Student: What is the starting design, and how does it sit on its target?

Tutor: It is a minibinder that lays two helices against a PadR N-terminal domain-containing transcription regulator from Ferroplasmaceae. The first helix runs along the target's Leu97, Val101, Ile105 and Ile124, and the second passes the target's Arg98 and Phe94 to end near Tyr36 and Met42. All structures and outcomes here are computed, not measured.

Student: These are the sequences.

Target: MKAHISDLFILEQIYSTEKKPYDIIKGIRKKFDADYKPSTGMIYPSLKRLMGNNLITKNEGRYKITEAGIEYFNKNKENYEKMVENFTENKIFFRNLRKSVLNLIDVIKESDKDYIKNNQDKIIRAIDEISSRISKMEIE

Starting binder: MKKSIFKKILKILSKAIAEIIPIAISYYSQRDKDKSGHDIDDDEEEEKEKEFKRILEEILDEALNELMDMQIMLQ

A model of the two together, with the target as the first chain:
């Protein structure tokens, strides 16, 4: 019932072919156009959980999906697709934030150097105030 | 997205921005040309700025990747 999205990422990667952890990570990176690199701190606990539930097996460093793992993935496929869609929407949001930060850096580059230097504290406080206002928003 | 996850995301982002902005101010405020009127080679200055921006992008990209990991680990 409670499916971990990281478990489903891994099962998707080895659905048809057993893989070493490096190739699982590489496959997840490719799925998200290299904008996200899963950490080992996310991958290995997920591998341990999958093995403990007999959804995958390990042989000579390669992880292979079991029949139970295939059934588990297929049972969760529709929910997984919604999770991936939501994850992708958040990735786009983060990419747009990245663009905004780089644009602010360009504004600093184009600004009067003495004015910026003399007003550093005011600029940083303005950024902190924006973060504080966002933190107080109610997100539904 | 749960409120607690969203607030953690915003905290990480604001911390990364607070680290990046003073660095950018310091770099561009200190990037003066020689007072004699002869600048450092334009190609060398351009290369230094590319390296500087690469470092800032790395800091930002690492923060965003941490957010993606946290989103997965908390869901």
């Amino acid at each position: 019932m409670k499916a971990h999205i990281s478990d489903l990422f891994i099962l998707e990667q080895i659905y048809s072919t057993e893989k070493k952890p490096y190739d699982i990570i590489k496959g997840i990176r490719k799925k998200f156009d290299a904008d996200y690199k899963p950490s080992t701190g996310m991958i290995y606990p997920s591998l341990k959980r999958l093995m403990g539930n007999n959804l995958i097996t390990k042989n000579e460093g390669r992880y292979k999906i079991t029949e139970a793992g295939i059934e588990y993935f297929n049972k969760n496929k529709e929910n997984y697709e919604k999770m991936v869609e939501n994850f992708t929407e958040n990735k786009i949001f983060f990419r747009n934030l990245r663009k905004s930060v780089l644009n602010l850096i360009d504004v600093i580059k184009e600004s009067d150097k003495d004015y910026i230097k003399n007003n550093q504290d005011k600029i940083i406080r303005a950024i902190d105030e924006i973060s504080s206002r966002i933190s107080k928003m109610e997100i539904e | 997205m749960k409120k607690s996850i969203f607030k953690k995301i915003l905290k990480i982002l604001s911390k990364a921005i607070a680290e990046i902005i003073p660095i950018a101010i310091s770099y561009y405020s200190q990037r003066d040309k020689d007072k004699s009127g002869h600048d450092i080679d334009d190609d060398e200055e351009e290369e230094k700025e590319k390296e500087f921006k690469r470092i800032l992008e790395e800091i930002l990209d690492e923060a965003l990747n941490e957010l993606m990991d946290m989103q997965i680990m908390l869901q």

What happens with threonine in place of the binder's Ser14, phenylalanine in place of Ala18 and aspartate in place of Leu60?

Tutor: Ser14 and Ala18 only graze the target, while Leu60 rests against its Arg98, Val101 and Leu102. The calculation strongly disfavors this design and finds no reliable pose. Burying a charge at 60 is a plausible cause, though the other changes could contribute.

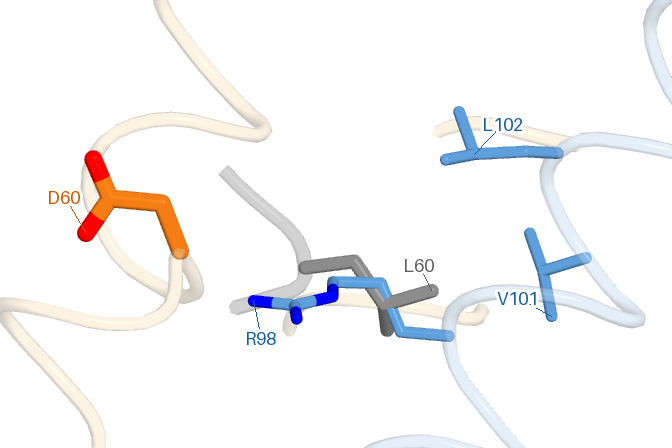
Aspartate in place of Leu60 near Arg98, Val101 and Leu102, with the old side chain gray, the new one orange and target residues blue. In every panel, a dashed line is a polar contact in that particular model; the text goes by what most predictions agree on, which may be fewer bonds.

Student: What about glutamine in place of Tyr28, lysine in place of Asn65 and isoleucine in place of Gln71?

Tutor: Tyr28 leans on the target's Lys109, Asn65 touches Tyr36 and hydrogen-bonds to Lys37's backbone, and Gln71 meets Phe87 and hydrogen-bonds to Asn90. The modelled interface deteriorates sharply. Without a trustworthy pose, no single change can be blamed.

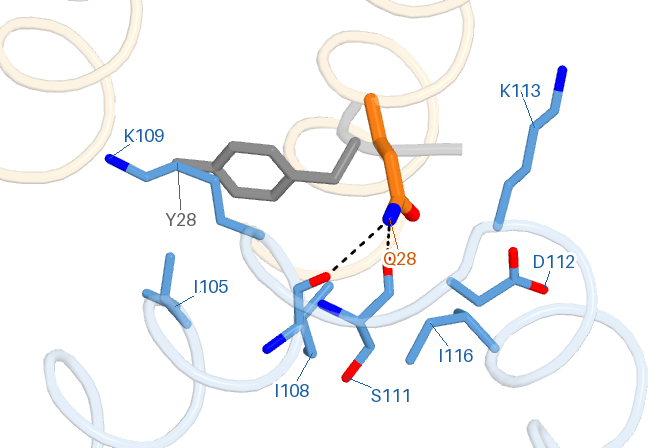
Glutamine in place of Tyr28, with target residues including Ile108, Lys109 and Lys113.

Student: And isoleucine in place of Gln71 alone?

Tutor: Here only the residue against the target's Phe87 and Asn90 differs. This is expected to enhance affinity, and it becomes the best design so far. Ile71 gives up the hydrogen bond but contacts Asn90 and Phe94, so a nonpolar side chain probably suits this aromatic patch. The previous loss therefore seems to involve position 28 or 65.

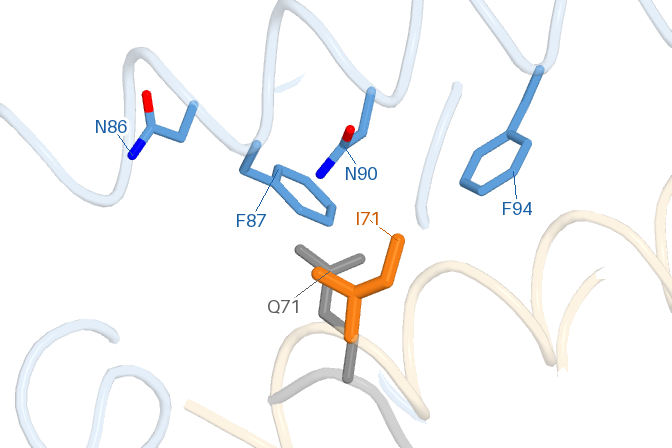
Isoleucine in place of Gln71, beside the target's Phe87, Asn90 and Phe94.

Student: Keeping Ile71, what about isoleucine in place of Leu64, methionine in place of Leu67 and valine in place of Ile72?

Tutor: Both leucines touch the target's Phe94, and Leu64 also meets Arg98. Ile72 sits among Ile5, Ser6, Phe9, Tyr36, Met42 and Phe87. The modelled interface improves greatly, making this the best design so far. Ile64 and Val72 keep the same partners, while Met67 also reaches Leu97. A closer nonpolar fit is a reasonable inference, but the credit belongs to the set, and all three carry forward.

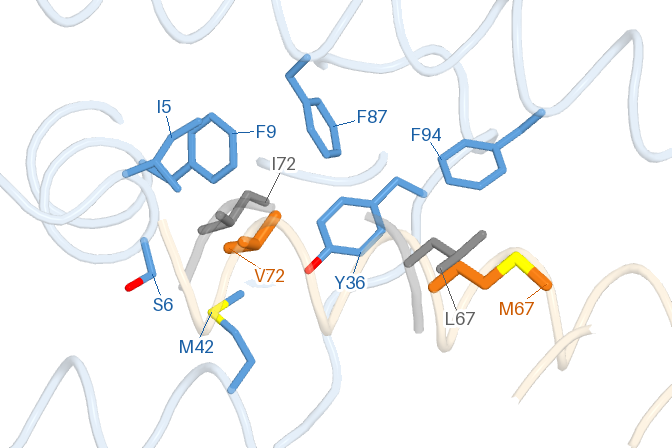
Valine in place of Ile72 and methionine in place of Leu67, with target residues including Phe9, Tyr36, Phe87 and Phe94.

Student: From there, valine in place of Ile25, phenylalanine in place of Met67 and glycine in place of Met68?

Tutor: Ile25 contacts the target's Lys113, Ile116 and Lys117, Met67 meets Phe94 and Leu97, and Met68 lies on Tyr36, Phe87 and Phe94. The combination is computed to be highly unfavorable. Val25 loses Lys117, Phe67 trades Leu97 for Asn90, and Gly68 hardly reaches anything. Glycine may both leave a hollow and loosen the helix.

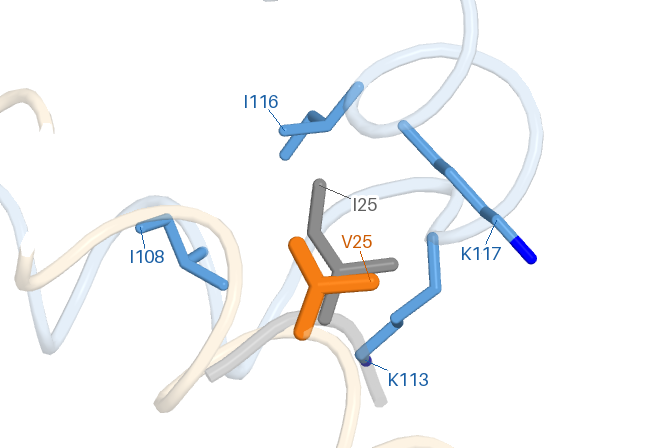
Valine in place of Ile25, near the target's Ile108, Lys113, Ile116 and Lys117.

Student: How does tyrosine in place of Phe6 fare?

Tutor: Phe6 rests on the target's Ile134. The calculation shows no real preference. Tyr6 has no lasting contact, suggesting that this one contributes little.

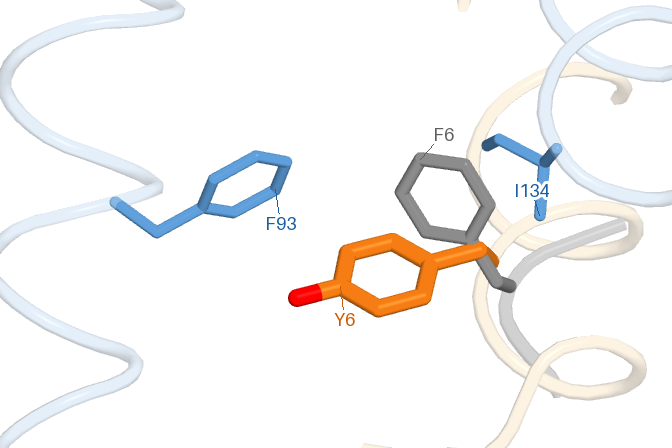
Tyrosine in place of Phe6, with the target's Phe93 and Ile134.

Student: Arginine in place of Lys3?

Tutor: Lys3 touches the target's Ile134 and Ser135, hydrogen-bonding to the latter's backbone. Predicted affinity stays about level. Arg3 lies against Ile134, Met137 and Glu138, apparently an even trade between long, positive side chains.

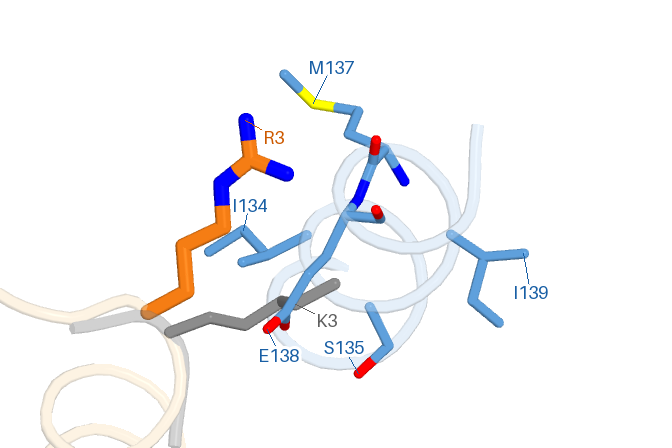
Arginine in place of Lys3, near the target's Ile134, Ser135, Met137 and Glu138.

Student: Histidine in place of Ser14?

Tutor: Ser14 now hydrogen-bonds to the target's Asp128. The modelled interface neither improves nor deteriorates. His14 settles against Ile124 and Ile127, perhaps offsetting the lost bond.

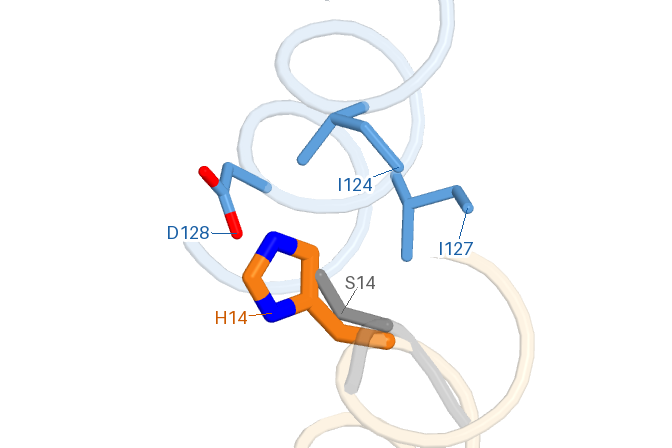
Histidine in place of Ser14, beside the target's Ile124, Ile127 and Asp128.

Student: Take serine in place of Lys2, leucine in place of Ile25 and arginine in place of Lys53.

Tutor: The binder's Lys2 lies near the target's own Lys2, a like charge. Ile25 meets Lys113, Ile116 and Lys117, and Lys53 has no steady partner. The result is computed to be neutral. Ser2 removes the repulsion, Leu25 reaches Ile108, Ile116, Gln120, Ile123 and Ile124, and Arg53 pairs with Asp106. Losses around the target's Ile134 may cancel those gains.

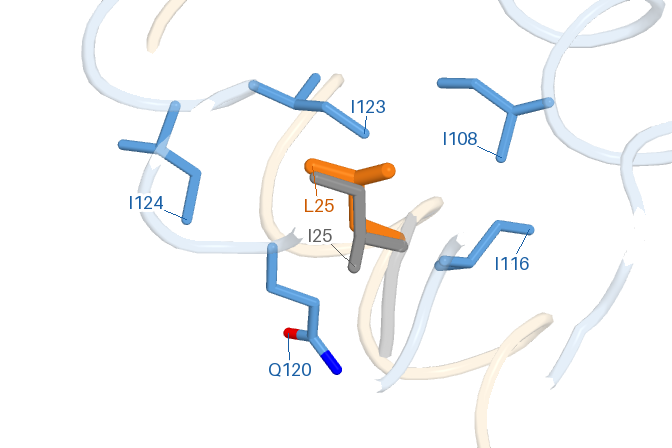
Leucine in place of Ile25 near the target's Ile108, Ile116 and Ile124, with the old binder laid onto the new pose.

Student: What about arginine in place of Lys3, phenylalanine in place of Leu13 and histidine in place of Ser14 together?

Tutor: The original residues engage the target's Ile134 and Ser135, Leu97, and Asp128, respectively. Affinity is expected to change little. Arg3 only brushes Lys136, Phe13 adds Val101, and His14 hydrogen-bonds to Asp128. Arg3 and His14 find different partners than before, which suggests neither has a strongly preferred position.

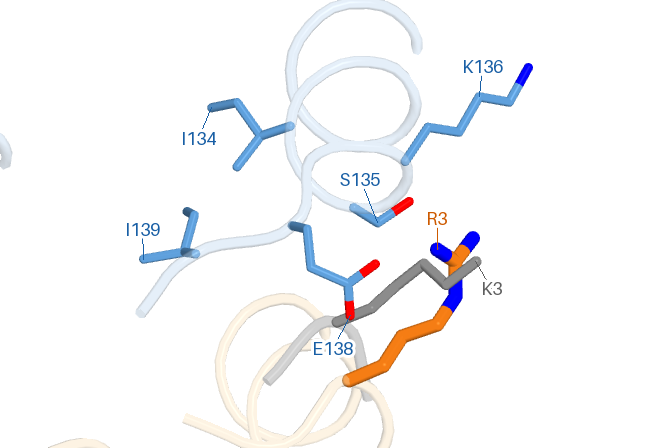
Arginine in place of Lys3, with target residues including Ile134, Ser135 and Lys136.

Student: And glutamate in place of Asp61, valine in place of Ile64 and lysine in place of Met73?

Tutor: Asp61 forms a salt bridge with the target's Arg98, Ile64 contacts Phe94 and Arg98, and Met73 touches Met42. This design is disfavored by the calculation. Glu61 loses the bridge despite keeping the charge, Val64 retains only Phe94, and Lys73 still meets Met42. A looser hold on Arg98 may be responsible.

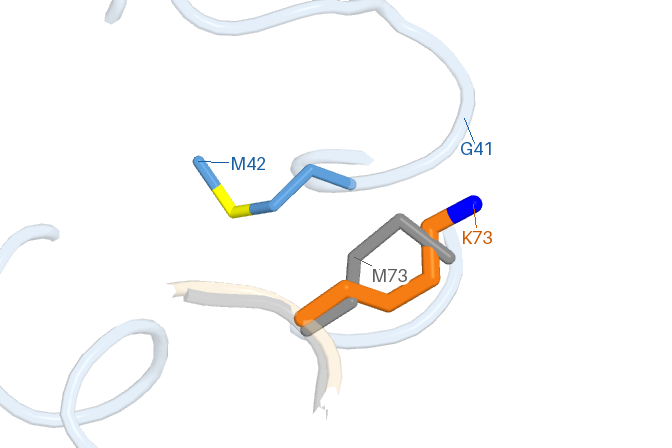
Lysine in place of Met73, beside the target's Gly41 and Met42.

Student: Does arginine in place of Lys53 matter by itself?

Tutor: Lys53 makes no persistent target contact. The modelled interface comes out much the same. Arg53 forms a salt bridge with the target's Asp106, but such pairs often gain little when water competes for both charges.

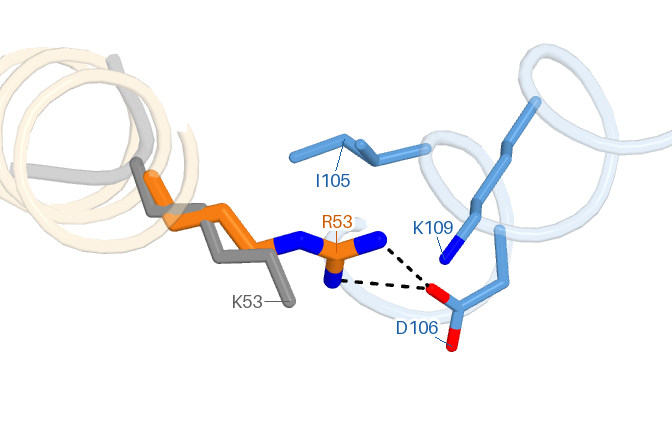
Arginine in place of Lys53, near the target's Ile105, Asp106 and Lys109.

Student: Valine in place of Leu10?

Tutor: Leu10 sits against the target's Ile130 and Ser131. The calculation rates the two about equally. Val10 touches Ile127 instead, so a smaller nonpolar residue seems adequate.

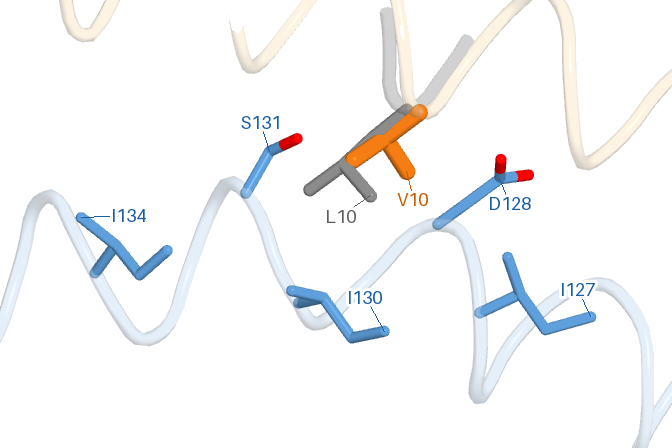
Valine in place of Leu10, with target residues including Ile127, Ile130 and Ser131.

Student: How about alanine in place of Lys2, valine in place of Ile20 and phenylalanine in place of Met68?

Tutor: Lys2 is near the target's Lys2, Ile20 touches Ile105, and Met68 covers Tyr36, Phe87 and Phe94. These changes are expected to reduce affinity. Ala2 has no stable partner, Val20 keeps Ile105, and Phe68 adds Lys91. Some contacts slip elsewhere, but nothing clearly explains the decline.

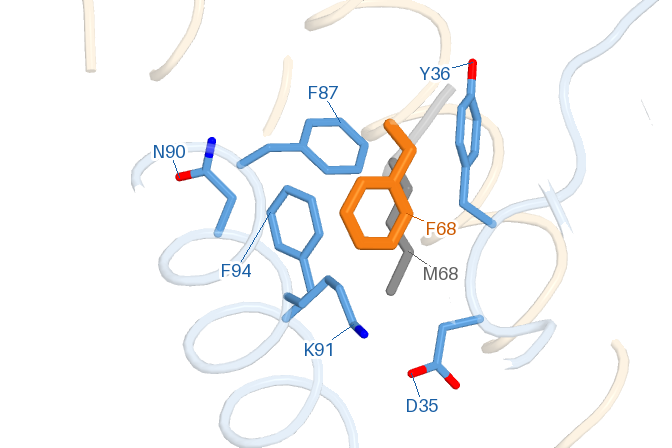
Phenylalanine in place of Met68, among target residues including Tyr36, Phe87, Lys91 and Phe94.

Student: Phenylalanine in place of Leu13, alone?

Tutor: Leu13 contacts the target's Leu97. The change is computed to make little difference. Phe13 also reaches Val101, while the binder's Met67 loses Leu97, so the ring may merely redistribute the packing.

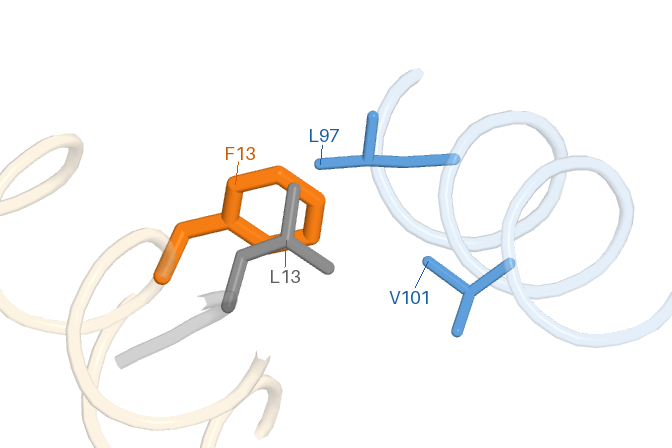
Phenylalanine in place of Leu13, beside the target's Leu97 and Val101.

Student: What comes of alanine in place of Met1, tyrosine in place of Lys3 and tryptophan in place of Asn65?

Tutor: Met1 grazes the target's Asn90, Lys3 engages Ile134 and Ser135, and Asn65 hydrogen-bonds to Lys37's backbone. The modelled interface deteriorates severely. Ala1 and Tyr3 only skim Glu138. Trp65 spreads across Ser6, Phe9, Tyr36, Pro38 and Met42, while the binder's Asp69 loses its hydrogen bond to Tyr36. The bulky ring may disrupt these polar attachments, though it is not tested alone.

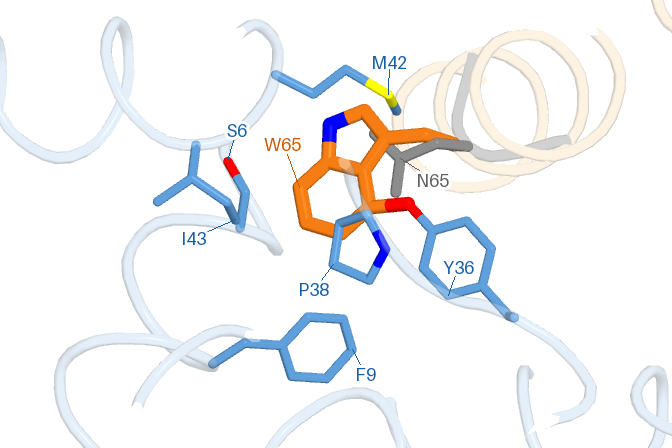
Tryptophan in place of Asn65 near the target's Phe9, Tyr36 and Met42, with the old binder laid onto the new pose.

Student: Consider alanine in place of Ile20, lysine in place of Glu57 and valine in place of Leu60.

Tutor: Ile20 meets the target's Ile105, Glu57 pairs with Arg98 and touches Leu102, and Leu60 lies on Arg98, Val101 and Leu102. The set is computed to be unfavorable. Ala20 and Val60 keep their partners with less bulk, while Lys57 loses both. Reversing the charge near Arg98 and thinning the packing could each contribute.

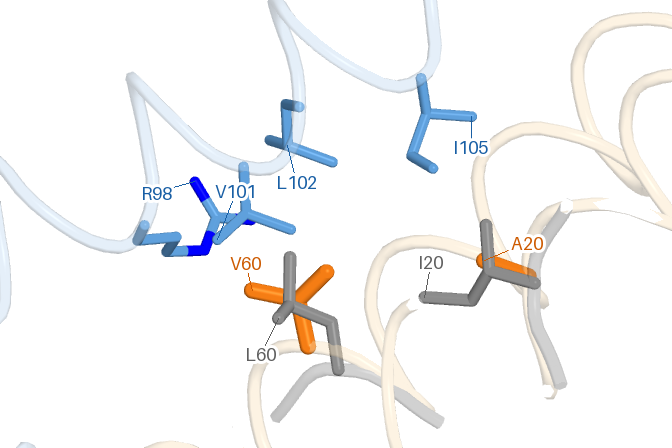
Valine in place of Leu60 and alanine in place of Ile20, with the target's Arg98, Val101, Leu102 and Ile105.

Student: And glycine in place of Ile9, aspartate in place of Ile21 and valine in place of Ile25?

Tutor: Ile9 touches the target's Phe94, Ile21 nestles against Leu104, Ile108, Gln120 and Ile123, and Ile25 meets Lys113, Ile116 and Lys117. A large drop in affinity is predicted. Gly9 loses contact, Asp21 touches only Ile124, and Val25 scarcely reaches Gln120. A charge probably suits that greasy surface poorly, and the other changes remove packing too.

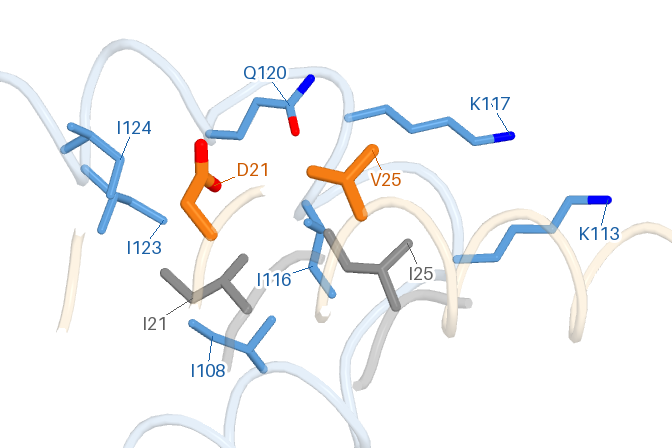
Aspartate in place of Ile21 and valine in place of Ile25, with target residues including Ile108, Ile116, Gln120 and Ile124.

Student: Which design comes out best overall?

Tutor: The one carrying Ile64, Met67, Ile71 and Val72. It is strongly favored over the start, and its interface is predicted with confidence.

Final binder: MKKSIFKKILKILSKAIAEIIPIAISYYSQRDKDKSGHDIDDDEEEEKEKEFKRILEEILDEAINEMMDMIVMLQ

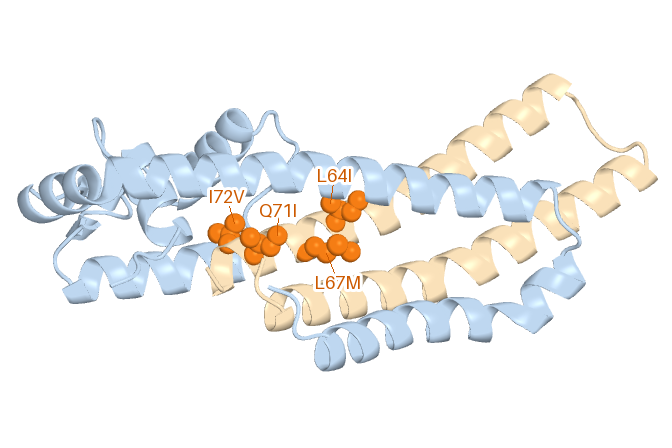
The whole final complex, with the target pale blue, the binder pale orange and side chains that differ from the start as orange spheres.

Student: So what does this target want from a binder?

Tutor: The predictions favor medium-sized nonpolar side chains at binder positions 64, 67, 68, 71 and 72, covering the target's Phe94, Phe87 and Tyr36. Isoleucine at 71 is the only gain traced to a single change. The binder's Ile20, Ile21, Ile25 and Leu60 extend the nonpolar packing along the target's helices. Around it, the favored design keeps Glu57 and Asp61 paired with the target's Arg98, and Asn65 and Asp69 bonded to its Tyr36 to Ser39 loop.

Binder positions 3, 6, 10, 13, 14 and 53 accept some substitution without predicted benefit. The calculations disfavor designs with aspartate at 21 or 60, glycine at 9 or 68, smaller residues at 20 or 25, or lysine or tryptophan at 65, and those that lose a salt bridge to the target's Arg98. Each of those warnings comes from combined changes, so its individual weight remains uncertain.